Side-chain substitutions in a minibinder designed against RidA

Target sequence: MAIYQNSIIVNRPLLLISGQTPQIEESIPDLIEDQLDIVIAKIDAILTENNAEISNIAKMNIYITDREYLYAVRSKLSNYLKDTKPAMTLVVVSSLIDPLFKVEMDAAVSL

Starting binder sequence: RPLTLPLLFYAGYENDRGEEKRFFLGVPIRGDEPARAKLAAAREELRDARAFVEQLGRETTTAEGRRLYERYSRQLDRLDARADEFERRLDAQ

The predicted pose of the binder on its target:
């Protein structure tokens, strides 16, 4: 609950971040914690490339393939976002593009 | 436009005692650090990643492990090249 807010008004340009997968090159880690680290690092790299801050994240969508991953997602995002509270959608889906993907995320950033 | 150094690396293997070993390198966390300080930190992390991959090379006894070692080594070579290019661009400013 503490990691999101119900709505955010954005009146600045948006950086829209496509879905970031938990894969680096040929590697897809088995552990959800490692997959989360990769996805979050990819989003962070895109923020850096666009001179944006974590505090500029307005919306995040998180897709997981099993509800048992909920705690790991909330824990990793809480540590990454700190005091930033974007709007959020977190859903359990039947599968992602690769059946080895346990998590994927996208985001919208207010520049 | 700011120069960036996006480095991502993951390596995993099982050693000869059945222990899983994993290494993850993400891009440096955003901060107010000067670009050269970020470069120095990135090179240190790349050295640590290389040390991890070299340990894989010493521990592996299988063809699959040798292929992983070579694959990860090539990835790190490309990341070192990115760091070198970043440095050249900084020097050109």

The target is the enamine deaminase RidA from Bacilli, a member of the YjgF/YER057c/UK114 family. The site comprises a helical surface running from Asp34 to Asn50 and flanking loop residues, including Ile24 to Ser27, Pro29, Leu31 and Asn51. The 93-residue binder initially lays two strands against this surface, while its second helix reaches the target's Glu25 and Glu26.

All structures and effects come from comparing computed models of the complex, and none is measured. Each candidate is compared with its parent, the best design up to that point. Substitutions always refer to the binder.

1. The R22Y candidate, altered in the second strand, is predicted to be a weaker binder than the starting design. Arg22 forms a salt bridge with the target's Asp34 and rests against Leu31, whereas tyrosine only grazes Asp34. New contacts from binder Tyr10 to target Ser27 and binder Arg30 to target Thr48 apparently cannot offset the lost charge pair.

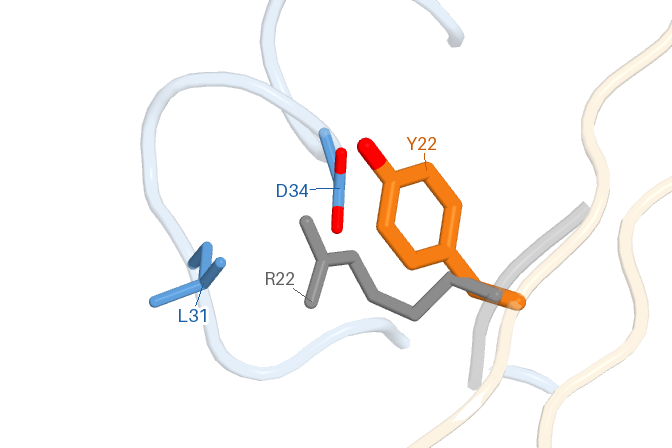
R22Y beside target Leu31 and Asp34, with the old side chain in gray, the new one in orange and target residues in blue. Dashes in these pictures mark polar contacts in a single prediction; a bond that most other predictions lack is treated as absent in the text.

2. With V27W, also in the second strand, the binder is a comparable hit to the parent in the model. Neither valine nor tryptophan touches the target consistently, so the added bulk seems to go unused. Binder Thr4 loses contact with target Glu49, and the parent is retained.

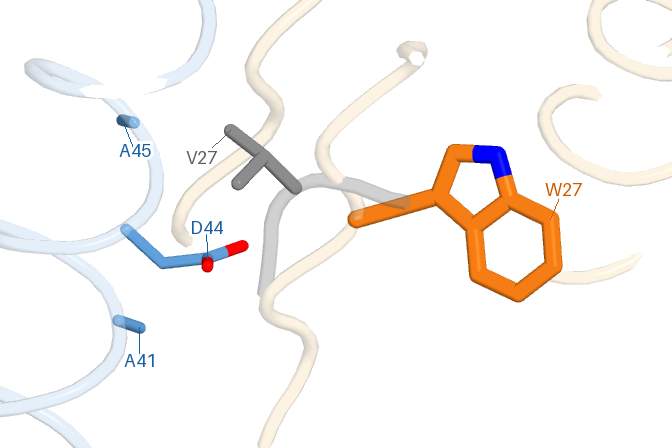
V27W with target Ala41, Asp44 and Ala45.

3. For L8M+R30A, one substitution in each strand, the predicted binding outlook is neutral. Methionine preserves the contacts of Leu8 with target Ile24, Ala41 and Lys42. Alanine gives up Arg30's salt bridge to target Asp44, its packing against Thr48 and its hydrogen bond to the Ala52 backbone, and binder Phe24 leaves Ala41. The arginine's interactions may be worth little, although compensation by methionine cannot be excluded. Neither substitution is kept.

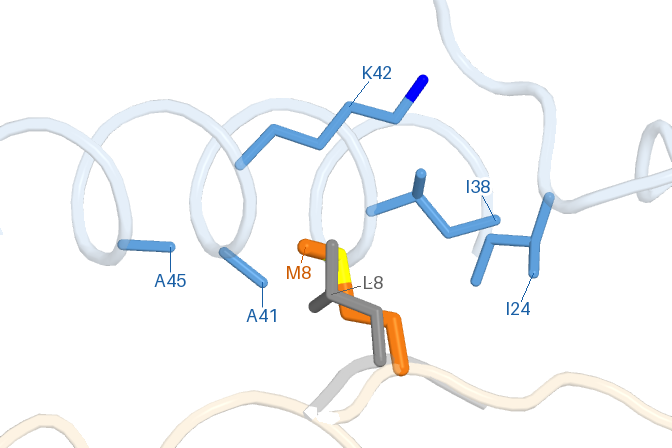
L8M with target Ile24, Ile38, Ala41, Lys42 and Ala45.

4. The R22G candidate's computed affinity probably sinks below the parent's. Glycine has no side chain to reach target Leu31 or Asp34, and binder Thr4 again parts from Glu49. Together with the tyrosine result, this suggests that the position benefits from a long, positively charged side chain.

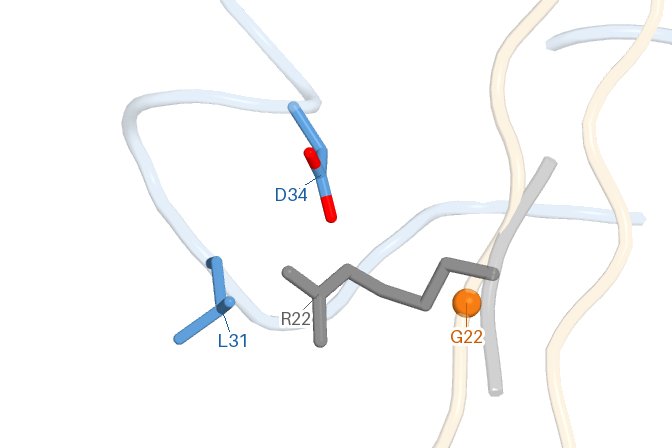
R22G with target Leu31 and Asp34.

5. All told, the Y10W candidate is predicted to bind more strongly, and it becomes the parent. In the first strand, Tyr10 lies against target Pro29, Asp34 and Ile38. Tryptophan keeps Pro29 and Ile38 and exchanges Asp34 for Ser27, while binder Arg22 now also packs against Asp34. The broader ring plausibly covers more of the nonpolar patch where the target's loop meets its helix.

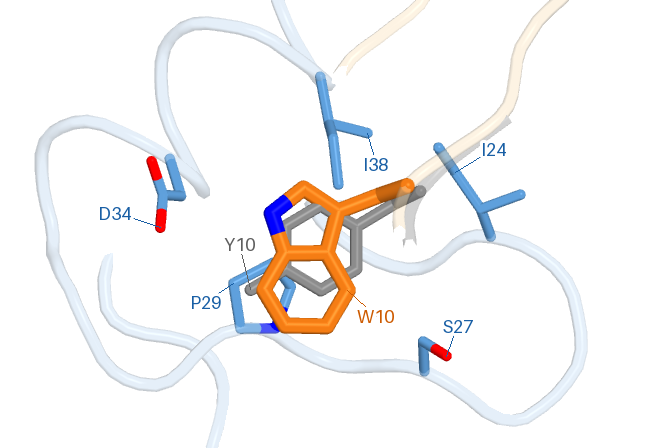
Y10W with target Ile24, Ser27, Pro29, Asp34 and Ile38.

6. Built on this new parent, E44Q is modelled as neither a stronger nor a weaker binder. The position lies in the binder's first helix, where neither glutamate nor glutamine engages the target. Removing this charge has no evident effect, and the parent stands.

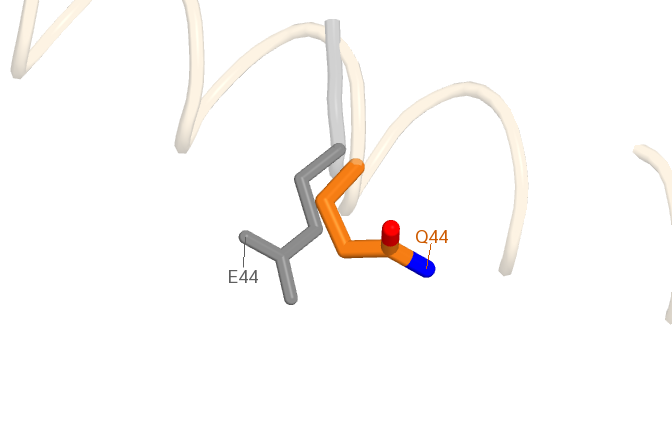
E44Q, with no target residue near enough to be drawn.

7. The binder carrying D80E, in the second helix, is expected to be a comparable hit. The substitution lengthens an acidic side chain that makes no lasting target contact in either form, and it is not adopted.

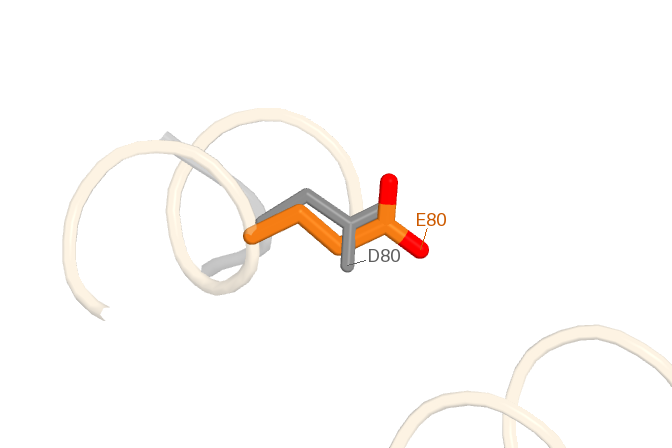
D80E, with no target residue within drawing range.

8. For P6S, in the first strand, the computed outlook is positive, and this candidate becomes the parent. Pro6 only brushes target Ala45 and Glu49, whereas serine settles against Ala45. Replacing proline also restores a backbone amide hydrogen and relaxes the strand's geometry, which may matter as much as the modest new contact.

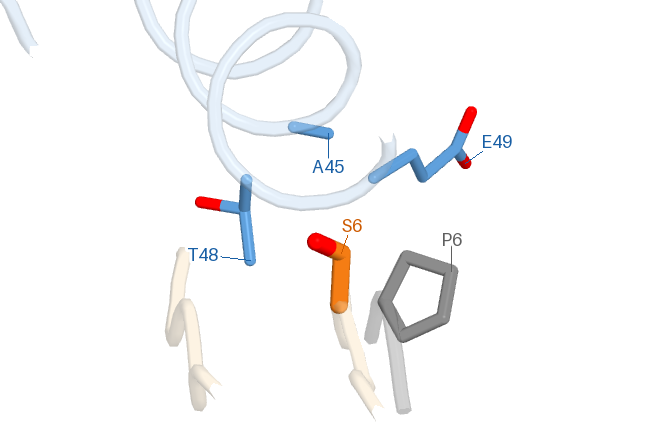
P6S with target Ala45, Thr48 and Glu49.

9. With F9L+P28A, one substitution in each strand, predicted affinity probably stays level with the parent's. Leucine, like Phe9, scarcely reaches target Ile24. Ala28 keeps the proline's contact with target Thr48 and adds Ala45, and binder Leu8 gains Ile24. However, binder Ser6 leaves Ala45 and Arg30 loses its hydrogen bond to the Ala52 backbone. Gains and losses may cancel, and the pair is set aside.

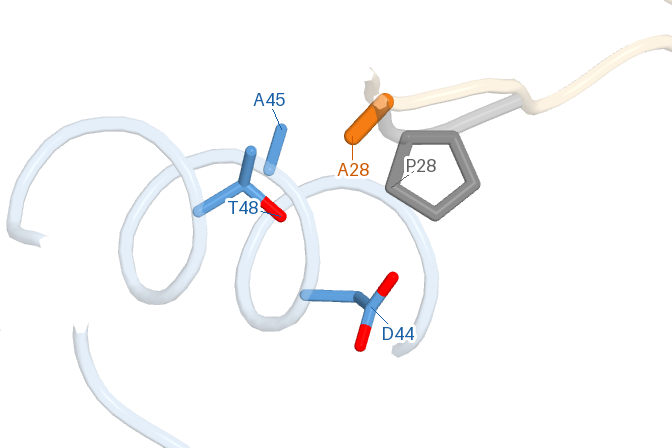
P28A with target Asp44, Ala45 and Thr48.

10. Overall, L5Y+F24N is predicted to bind far more weakly. In the parent, first-strand Leu5 hardly meets target Thr48, while second-strand Phe24 lies across Asp37, Ile38 and Ala41. The candidate cannot be placed reliably on the target, so its contacts are unknown. A small polar amide would be a poor replacement for the ring, but the tyrosine may share responsibility.

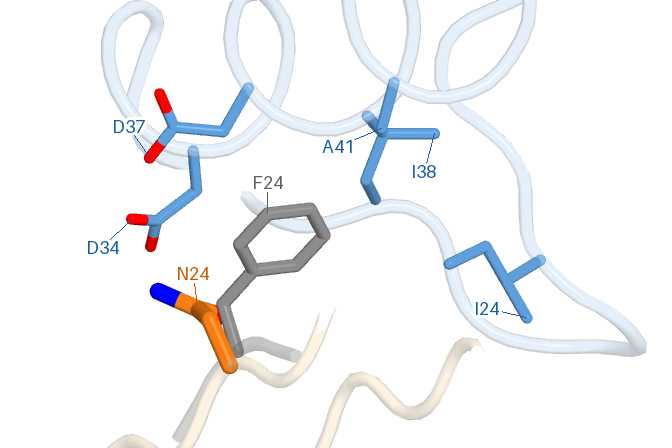
F24N, with the candidate superimposed on the parent's pose, beside target Ile24, Asp34, Asp37, Ile38 and Ala41.

11. The L5F candidate, made from the same parent, is the weaker binder in the model. Phenylalanine remains as marginal to target Thr48 as leucine, while binder Leu8 trades Ala41 for Ile24. The contacts do not clearly explain the decline, though an aromatic ring here may disturb how the strand sits.

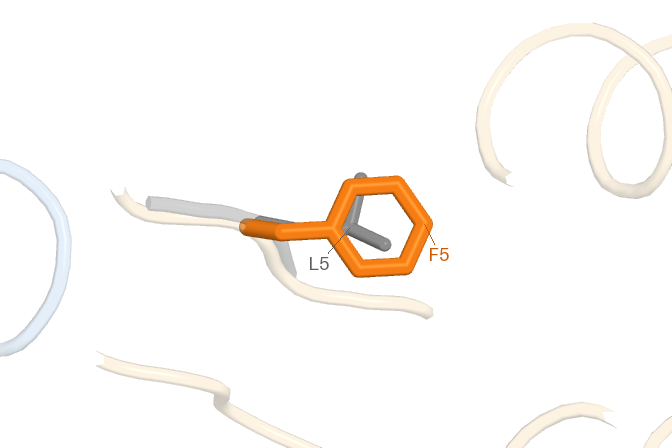
L5F, with no target residue close enough to appear.

12. With F24L, the binder is predicted to be a weaker hit than the parent. Leucine retains target Asp37 but loses Ile38 and Ala41. Binder Thr4, Ser6 and Arg22 also lose packing, despite added contact from Pro28 to Ala45 and new hydrogen bonds from Ser6 to Glu49 and Gln75 to Glu26. Hydrophobicity alone seems insufficient without the reach of the ring.

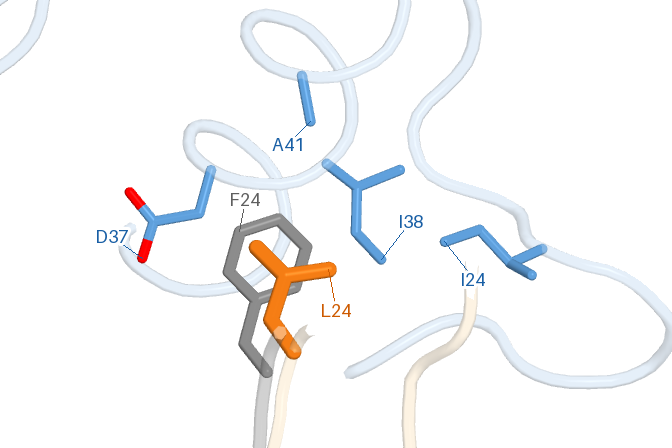
F24L with target Ile24, Asp37, Ile38 and Ala41.

13. For F24A, the modelled outlook is strongly negative. Alanine maintains none of the phenylalanine's contacts, and binder Arg22 separates from target Leu31, as it does with leucine. The larger penalty for the smaller side chain suggests that covering this part of the target helix is central to the interface.

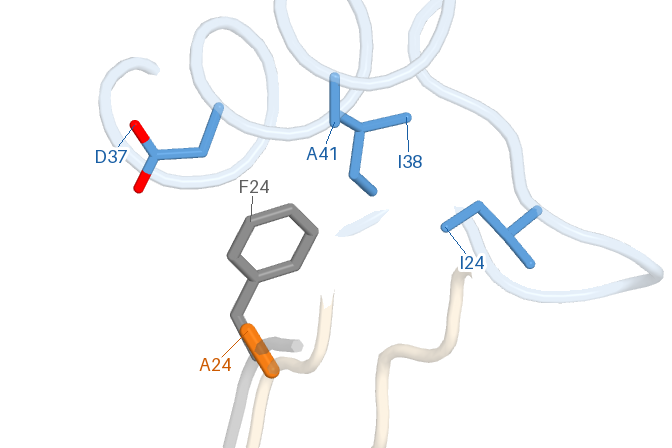
F24A with target Ile24, Asp37, Ile38 and Ala41.

14. With F24M+P28Y, both in the second strand, computed affinity probably falls far below the parent's. Methionine holds target Asp37 and Ile38 but not Ala41. Tyr28 lies against Ala41, Ala45 and Thr48 and hydrogen-bonds to the Ala41 backbone. Binder Leu8 gains Ile24 and Gln75 bonds to Glu26, but Thr4, Ser6 and Leu8 lose their respective contacts with Thr48, Ala45 and Ala41. The tyrosine may crowd the first strand off the helix, although its effect cannot be separated from the loss of Phe24.

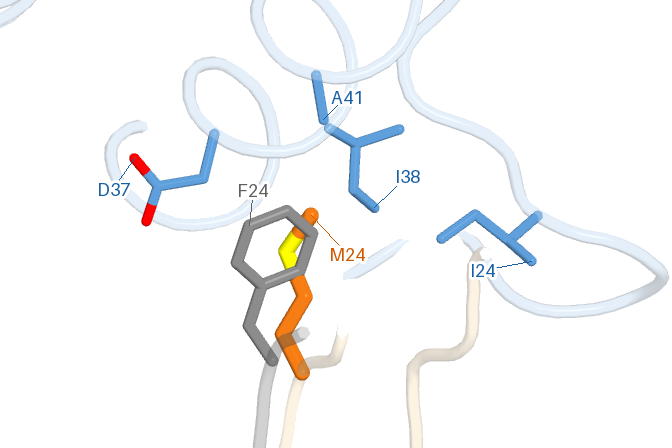
F24M with target Ile24, Asp37, Ile38 and Ala41.

15. Taken together, P28A+E44Q is predicted to strengthen binding, and this candidate becomes the parent. Ala28 again adds target Ala45 to Thr48, while binder Gln44 stays clear of the target. Binder Leu8 gains Ile24 and Trp10 gains Asp34, whereas Ser6 leaves Ala45 and both Leu8 and Phe24 leave Ala41. Since E44Q alone is neutral on an earlier parent, alanine is the likelier contributor. It is never tested alone, however, and gives no benefit alongside F9L, so the gain belongs to the pair.

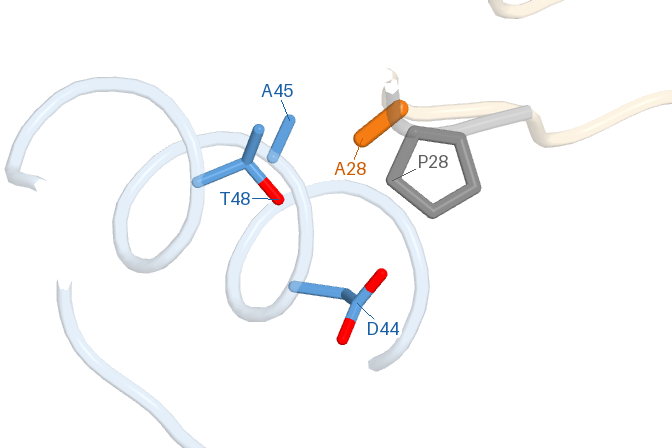
P28A with target Asp44, Ala45 and Thr48.

16. The F24I+R30A candidate, with both substitutions in the second strand, is expected to be a weaker binder than this parent. Isoleucine keeps target Asp37 but loses Ile38. Arg30, which in the parent contacts Thr48 and hydrogen-bonds to Asn51, gives way to an alanine that only skims Thr48, while binder Thr4 regains Glu49. The earlier results at both positions point toward the missing ring as the main cause, without proving it.

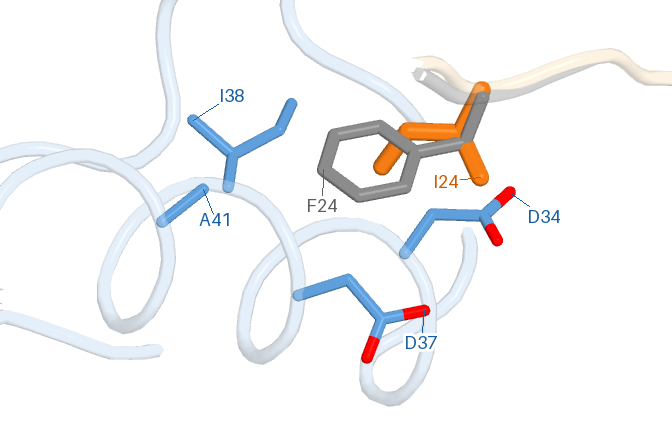
F24I with target Asp34, Asp37, Ile38 and Ala41.

The best design overall is candidate 15, which carries P6S+Y10W+P28A+E44Q. It is predicted to bind far better than the starting design, and its interface is modelled with confidence.

Final binder sequence: RPLTLSLLFWAGYENDRGEEKRFFLGVAIRGDEPARAKLAAARQELRDARAFVEQLGRETTTAEGRRLYERYSRQLDRLDARADEFERRLDAQ

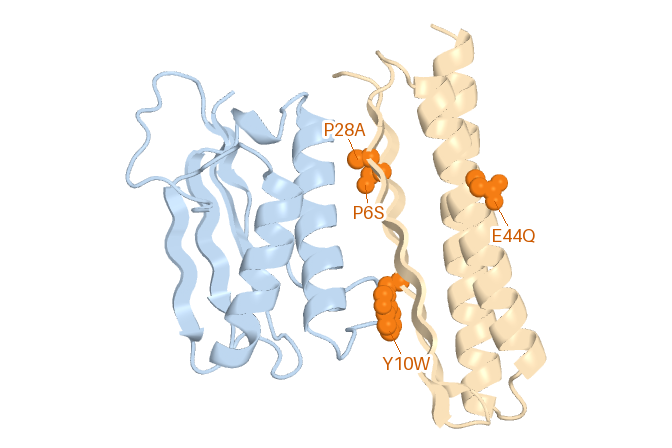
The final complex, with the target in pale blue, the binder in pale orange and side chains that differ from the start as orange spheres.

The predictions favor a binder that covers the region around target Ile38 with aromatic rings: tryptophan at position 10, extending toward Ser27 and Pro29, and phenylalanine at position 24, over Asp37 and Ile38. Beside them, they favor arginine at position 22 to pair with Asp34 and rest on Leu31. Near target Ala45 and Thr48, small residues appear to suit the strands better than proline, namely serine at position 6 and, less certainly, alanine at position 28.

Binder Leu8 supplies nonpolar packing against Ile24 and Lys42, and Thr4 and Arg30 meet Thr48, although the need for Arg30 is uncertain. Binder Arg71, Gln75 and Arg78 contact the acidic Glu25 and Glu26, but their contribution is untested. The models argue against replacing Phe24 with a smaller or aliphatic residue, removing Arg22, or placing an aromatic ring at position 5 and possibly 28. Substitutions at positions without target contact offer no predicted gain on their own.